# Nanobody mutations against a PX domain-containing protein

Target, a PX domain-containing protein from Gnathostomata: MSKQLAGELARFYTVTEPQRHPQGYTVYKVTARIVSRRNPEEVQEIVVWKRYSDFKKLHKDLWQIHKNVYKHTELFPPFAKAIVFGRFDESVIKERRQCAEDLLQFSANIPALYKSKQFEDFFKVR

Starting nanobody, numbered sequentially along the chain: EVQLVESGGGLVQPGGSLTLSCAASGFTFSTSLMAWYRQAPGKKRELVAGIFRAGSPGYDDSVKGRFTISRDNAKNSVYLQMNSLRAEDTAVYYCARIVFPSFGTYKPVWGQGTLVTVSS

Predicted starting complex, target first:
Amino acid sequence: MSKQLAGELARFYTVTEPQRHPQGYTVYKVTARIVSRRNPEEVQEIVVWKRYSDFKKLHKDLWQIHKNVYKHTELFPPFAKAIVFGRFDESVIKERRQCAEDLLQFSANIPALYKSKQFEDFFKVR
Amino acid sequence: EVQLVESGGGLVQPGGSLTLSCAASGFTFSTSLMAWYRQAPGKKRELVAGIFRAGSPGYDDSVKGRFTISRDNAKNSVYLQMNSLRAEDTAVYYCARIVFPSFGTYKPVWGQGTLVTVSS
């Protein structure tokens, strides 16, 4: 159905604006921009707010898909960096934002990942 | 044209350190997935470390804790700091840009390599 469009779309993901949720955890603004390569003025933008545990689950799901499809397990974005000494939430927030963005942007290169139900469900607003 | 020029290889004693550098040109470096691979005599070329667009690093288990990959987007360069070197680290080290030439595939595009020899 949309296989022609899969190669004609560029997908860009950013993870920004960490904010404190009233229930005591950090939420991140996830922005997906899907741009037509033929007509760059046609931009679809999706914004969702996610916490790191949502990214943790997505990372696990995408890792299983990647491992089963490609057999090249060594080249996949890390889930979490080594524990950074320095008890500040700010350094953890920065590392988590970086890892989350790398996960999403890597997945944008691989149709088996970004077309997966798990990836699509991640961007559904609840 | 894409060019990847590795440097910093040489002879080092076990337990020693080396820093490999890779100067890149001919493509948009700041958004590229970059990696180091190595090939020991008689073995397949294998991933050592990768560094993703936003700077997240990944490592092969054999080098975790000893090697550190980094990038400098202002200088279009990627680095591999190798500490606590062992004889098994002896190999030609290749800088690579990872490309996605078609749906569902990706592959390294290689530099010429730099030789690292770890010997007493």

All structures and binding effects described here are computed, and none is measured.

## Step 1

Q: How does Phe103Asn in the nanobody's CDR3 fare against the starting baseline?

A: Predicted affinity is far lower. Phe103 rests against target Ala6 and Pro111, and with asparagine no reliable binding pose emerges. Losing that packing may matter in this baseline, though the cause is uncertain.

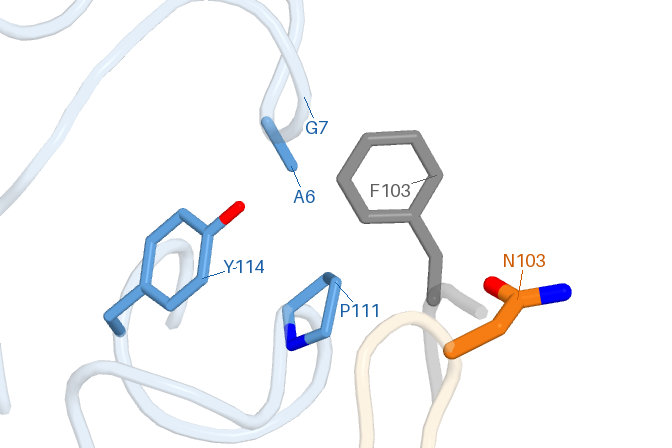
Phe103Asn near target Ala6 and Pro111, with the old side chain gray, the new one orange and target residues blue. Here and below, any dashes link polar atoms that lie close in one sampled model; the text follows the consensus of the predictions, so the two can differ.

## Step 2

Q: What does Ser56Tyr do in CDR2?

A: The calculation strongly disfavors it. Ser56 fits against target Pro78 and Asp102, hydrogen bonding to the aspartate through both backbone and side chain. The variant cannot be placed confidently, perhaps because the ring is too bulky.

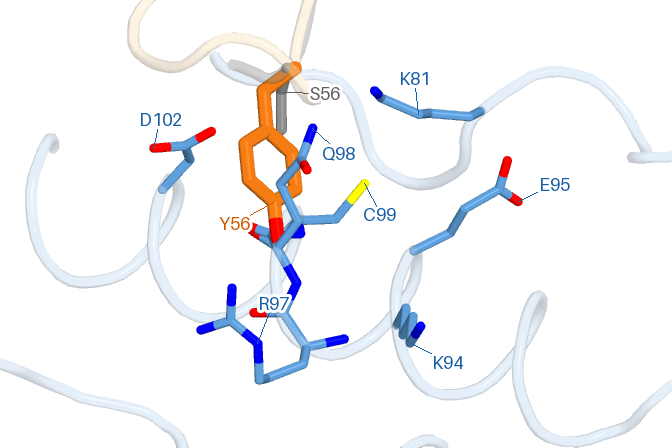
Ser56Tyr overlaid on the baseline pose, near target Gln98, Cys99 and Asp102.

## Step 3

Q: What follows from Tyr106Gln in CDR3?

A: It is predicted to be severely damaging. Tyr106 hydrogen bonds to the target's His66 and His72 backbone and leans on its Leu75. Glutamine yields no dependable pose, probably lacking the ring's reach and packing surface.

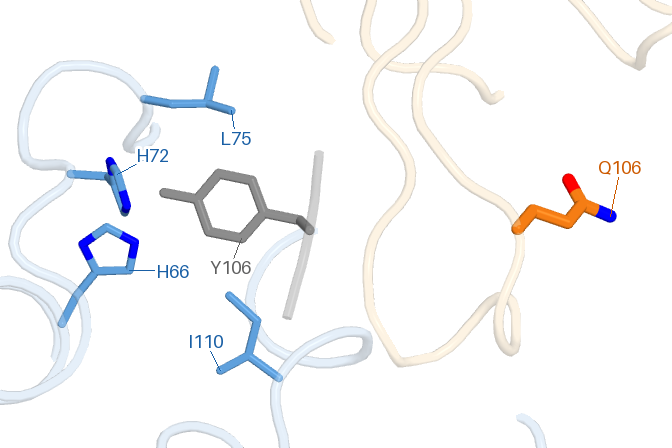
Tyr106Gln overlaid on the baseline pose, near target His66, His72 and Leu75.

## Step 4

Q: How does the CDR2 pair Arg53Lys/Ser56Lys compare?

A: Predicted affinity is much lower. In the baseline, Arg53 touches target Gln105 and Ser56 bonds to target Asp102. The variant's placement is uncertain. Lysine may be too long for position 56, but either mutation could be responsible.

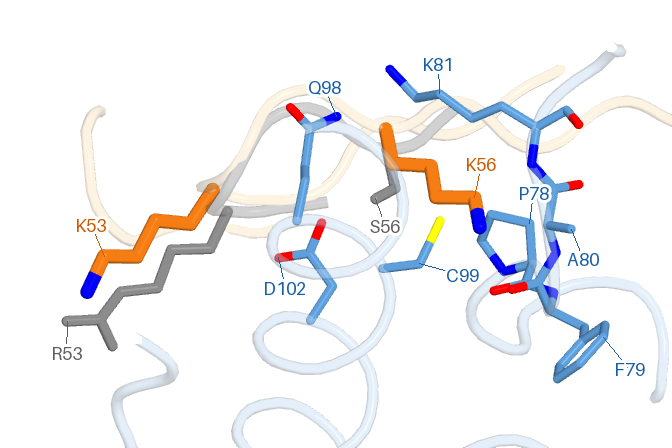
Arg53Lys/Ser56Lys overlaid on the baseline pose, near target Pro78, Gln98 and Asp102.

## Step 5

Q: What is the effect of Phe100Tyr in CDR3?

A: It is disfavored by the calculation. Phe100 lies against target Phe106 and Asn109. Tyrosine keeps the first contact, trades the second for target Ile110 and hydrogen bonds to target His66. That bond may not repay the cost of partly burying a hydroxyl.

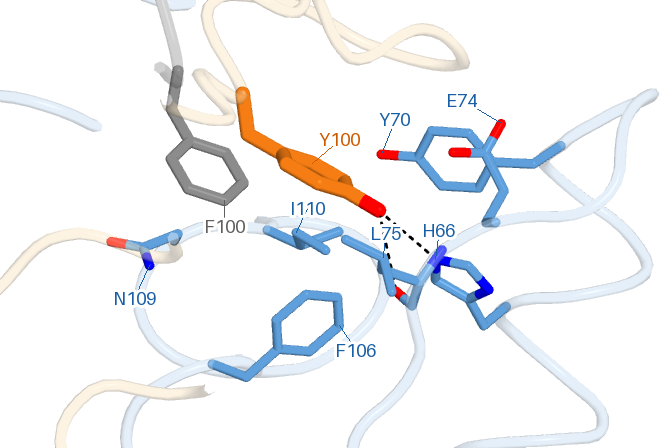
Phe100Tyr among target His66, Phe106, Asn109 and Ile110.

## Step 6

Q: How does Ser56Thr fare?

A: Predicted affinity is higher, and this becomes the baseline. Threonine keeps serine's contacts with target Pro78 and Asp102 and adds a hydrogen bond to the target's Gln98 backbone. Its methyl group may help orient the hydroxyl. Elsewhere, binder Phe52 loses contact with target Phe76, and binder Tyr106 loses its bond to target His66.

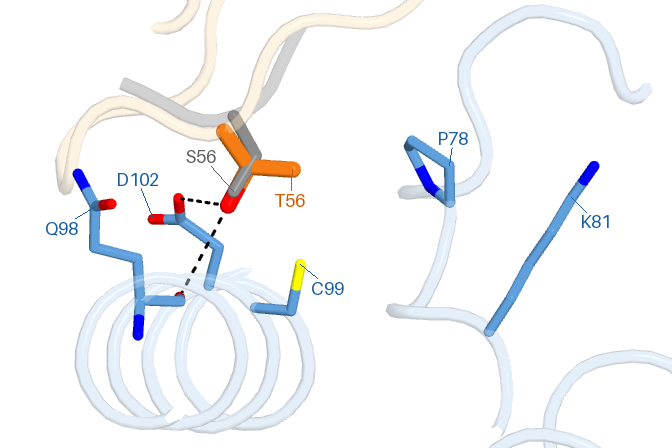
Ser56Thr beside target Pro78, Gln98 and Asp102.

## Step 7

Q: What happens with Ala54His in CDR2?

A: The mutation is strongly disfavored by the calculation. Ala54 touches target Glu101 while its backbone bonds to target Gln98 and Asp102. Histidine gives no credible pose, suggesting that this close approach leaves little room for a ring.

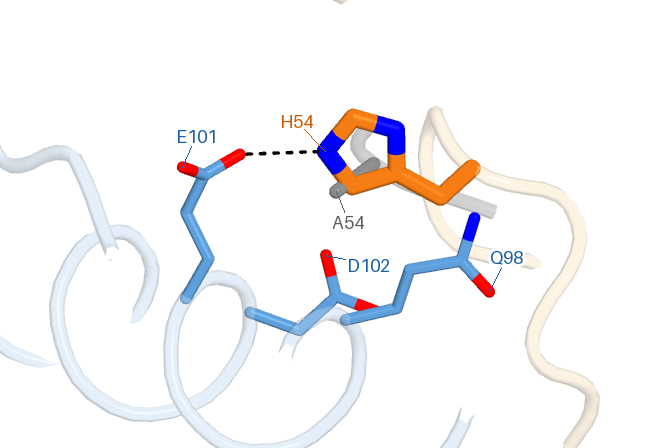
Ala54His beside target Gln98, Glu101 and Asp102.

## Step 8

Q: What does Phe52Tyr/Ala54Ser do in CDR2?

A: The pair is predicted to be highly damaging. Phe52 nestles among target Pro77, Pro78, Asp102 and Phe106, and Ala54 meets the helix carrying that aspartate. No trustworthy pose remains. Either added hydroxyl could disturb the fit, and this step cannot separate them.

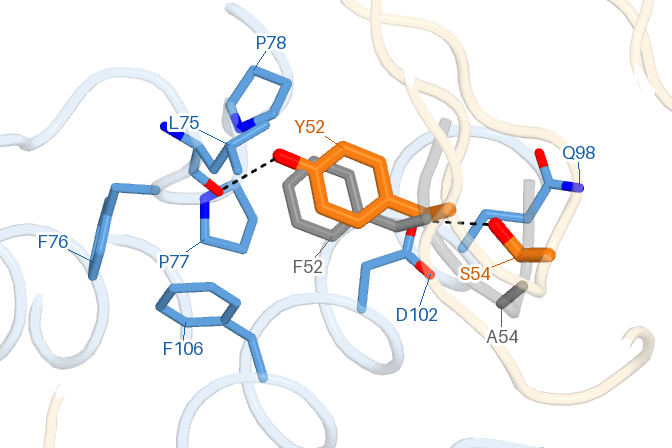
Phe52Tyr/Ala54Ser near target Pro77, Gln98, Asp102 and Phe106.

## Step 9

Q: How does Thr56Trp compare with the baseline?

A: Its predicted affinity is far lower. Tryptophan removes the hydroxyl that bonds to target Asp102, and the complex is no longer modelled confidently. Like tyrosine, it probably overfills the space beside target Pro78.

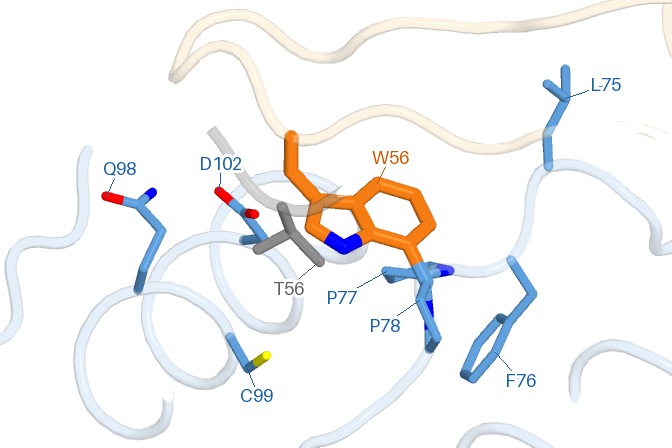
Thr56Trp near target Pro78, Gln98 and Asp102.

## Step 10

Q: What comes of Tyr106Val?

A: The calculation heavily disfavors it. Tyr106 now contacts the target's His66, Tyr70 and Leu75 and bonds to its His72 backbone. Valine, which gives no reliable pose, has no hydroxyl and is presumably too short to span these residues.

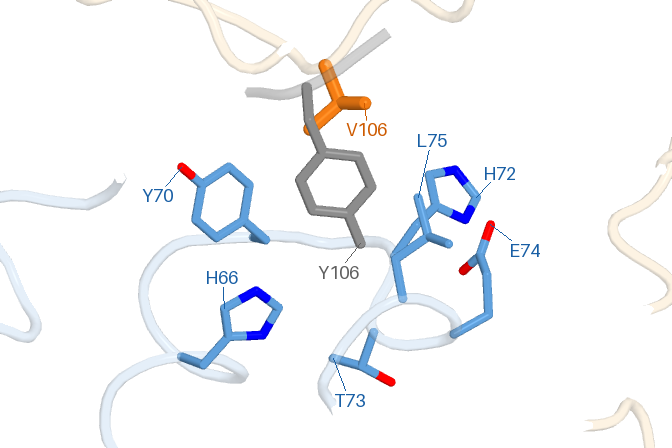
Tyr106Val overlaid on the baseline pose, near target His66, Tyr70, His72 and Leu75.

## Step 11

Q: How does Phe52Leu/Phe100Ser, spanning CDR2 and CDR3, fare?

A: Predicted affinity is sharply lower. Both original rings touch target Phe106, with Phe100 also covering target Asn109 and Ile110. Without them the binding mode is unresolved. Lost hydrophobic packing is a likely cause, though neither mutation can be singled out.

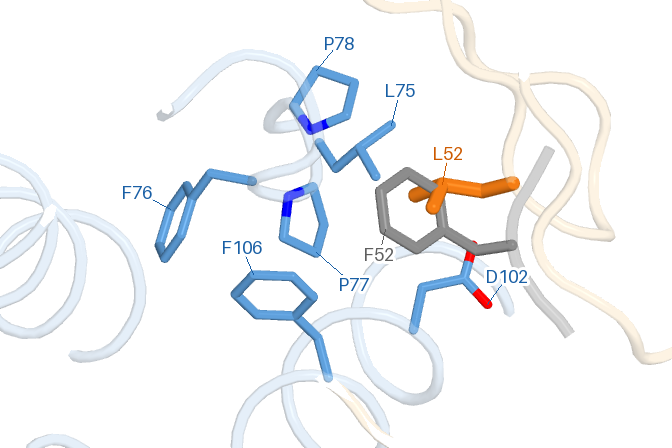
Phe52Leu near target Pro77, Pro78, Asp102 and Phe106.

## Step 12

Q: What does Phe52Val do by itself?

A: It is predicted to be very damaging. No convincing pose is found, and valine probably cannot bridge from target Pro77 and Pro78 to target Asp102 and Phe106 as the ring does.

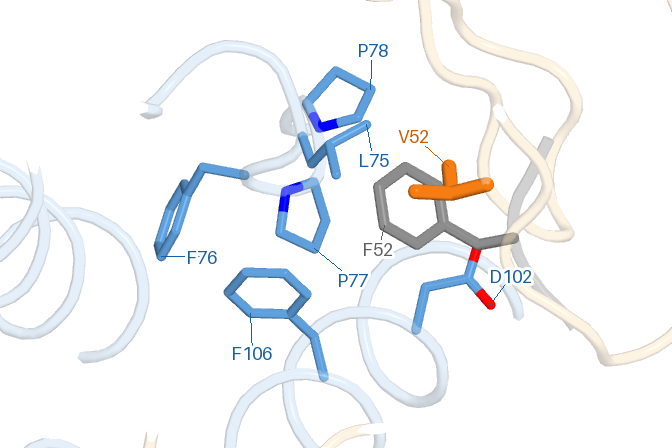
Phe52Val near target Pro77, Pro78, Asp102 and Phe106.

## Step 13

Q: What is the effect of Gly58Val in CDR2?

A: It is favored by the calculation and joins Thr56 in the baseline. Glycine only grazes target Pro78, whereas valine settles against it, although binder Phe52 loses contact with that proline. A compact nonpolar side chain plausibly suits the proline's hydrocarbon ring.

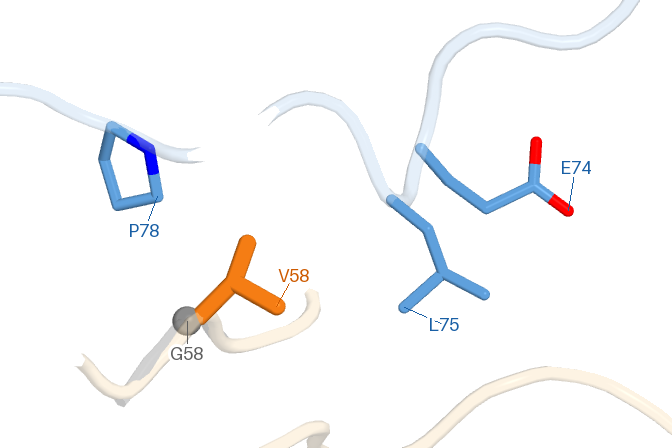
Gly58Val beside target Glu74, Leu75 and Pro78.

## Step 14

Q: What happens with the neighboring Pro57Ala?

A: It is predicted to be tolerated, with about the same affinity, and the baseline stays. Both residues merely brush target Pro78, so there seems little to gain or lose.

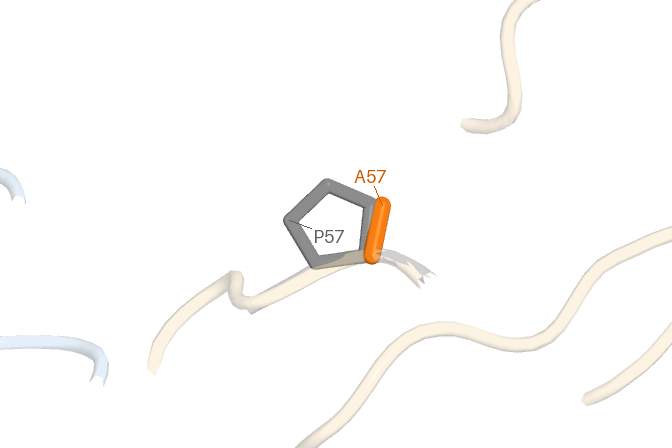
Pro57Ala, with no target residue close enough to be drawn.

## Step 15

Q: How does Thr105Ser in CDR3 compare?

A: Predicted affinity is essentially unchanged, and the baseline keeps Thr105. Either residue makes only glancing contact with target Tyr70, suggesting that the methyl group contributes little.

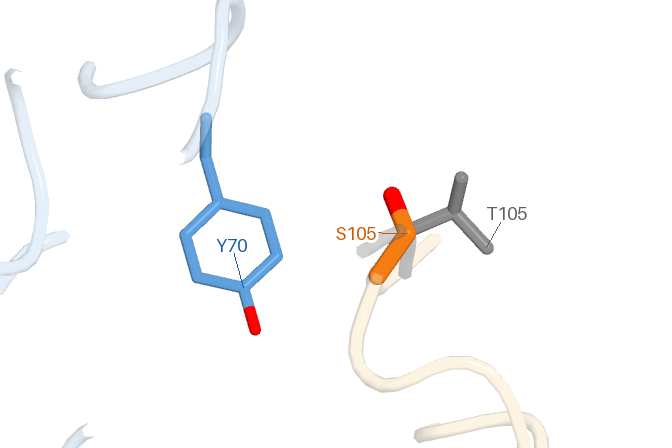
Thr105Ser beside target Tyr70.

## Step 16

Q: What does Ala54Ser do alone?

A: The calculation strongly disfavors it. Serine touches target Gln98 and hydrogen bonds to target Asp102, but alanine's backbone bonds to both vanish, as does its contact with target Glu101. Binder Arg53 and Gly55 also lose their backbone bonds to that aspartate, and binder Phe52 leaves target Phe106. Despite some new packing elsewhere, the hydroxyl appears to displace the loop's backbone grip.

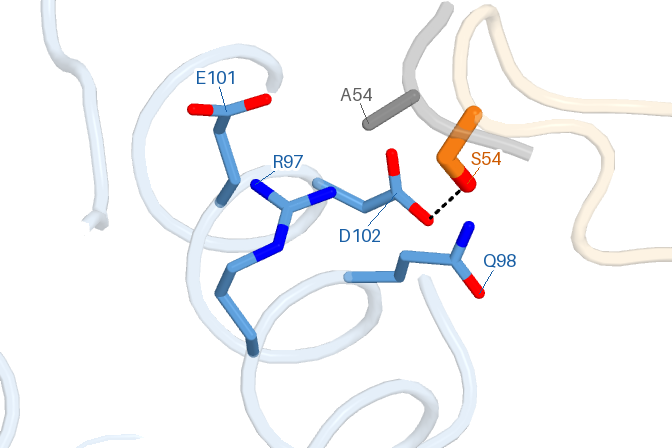
Ala54Ser beside target Gln98, Glu101 and Asp102.

## Step 17

Q: What follows from Pro57Ala/Phe103Asp?

A: The pair is predicted to be advantageous, and both mutations enter the baseline. Position 57 still only skims target Pro78. Unlike in step 1, Phe103 has no persistent target contact to lose, and aspartate makes none. Binder Tyr106, however, gains packing with target Phe106 and Ile110. Since Pro57Ala alone is neutral, Asp103 or the combination may act indirectly, but the mutated residues' own contacts do not explain the gain.

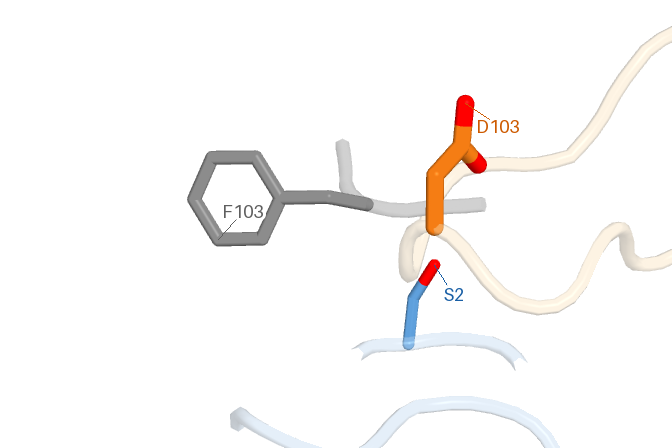
Phe103Asp near target Ser2.

## Step 18

Q: How does Thr56Val fare?

A: Predicted affinity is lower, so Thr56 stays. Valine retains the packing and the backbone bond to target Asp102, and also touches target Gln98 and Cys99, but loses the side-chain hydrogen bond to the aspartate. Because the two residues have similar shapes, the missing hydroxyl is the likely reason.

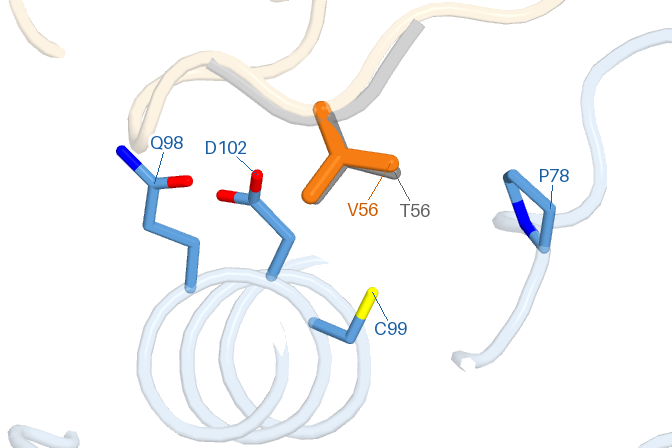
Thr56Val among target Pro78, Gln98, Cys99 and Asp102.

## The resulting design

The best design is Ser56Thr/Pro57Ala/Gly58Val/Phe103Asp, from step 17, with far higher predicted affinity than the start and a confidently modelled interface.

Its sequence: EVQLVESGGGLVQPGGSLTLSCAASGFTFSTSLMAWYRQAPGKKRELVAGIFRAGTAVYDDSVKGRFTISRDNAKNSVYLQMNSLRAEDTAVYYCARIVFPSDGTYKPVWGQGTLVTVSS

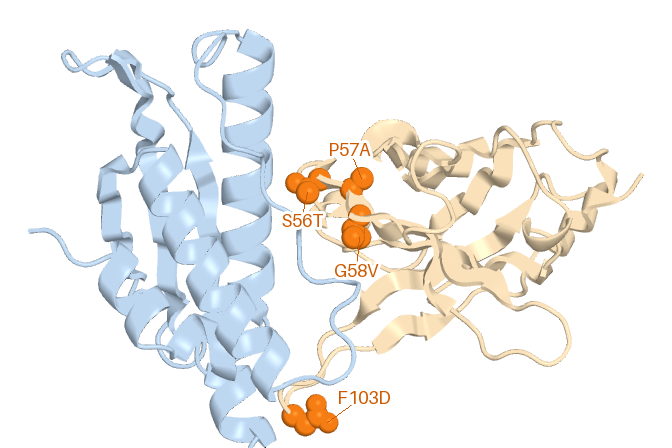
The whole final complex, with the target pale blue, the binder pale orange and side chains that differ from the start as orange spheres.

## What this target wants from a binder

The predictions favor a CDR2 that holds target Asp102 through the backbone of binder residues 53 to 56. This works best with alanine at 54 and a small hydroxyl-bearing residue at 56, threonine ahead of serine. Valine at 58 adds nonpolar packing against target Pro78.

They also favor three binder aromatics around target Phe106: Phe52, Phe100 and Tyr106, the last also hydrogen bonding to the target's His66 and His72 backbone. Binder positions 57 and 105 tolerate the small changes tried, while 103 seems to depend on context.

By these calculations, a binder should avoid bulk or loss of the hydroxyl at 56, serine or histidine at 54, tyrosine at 100, and smaller nonaromatic residues at 52 or 106.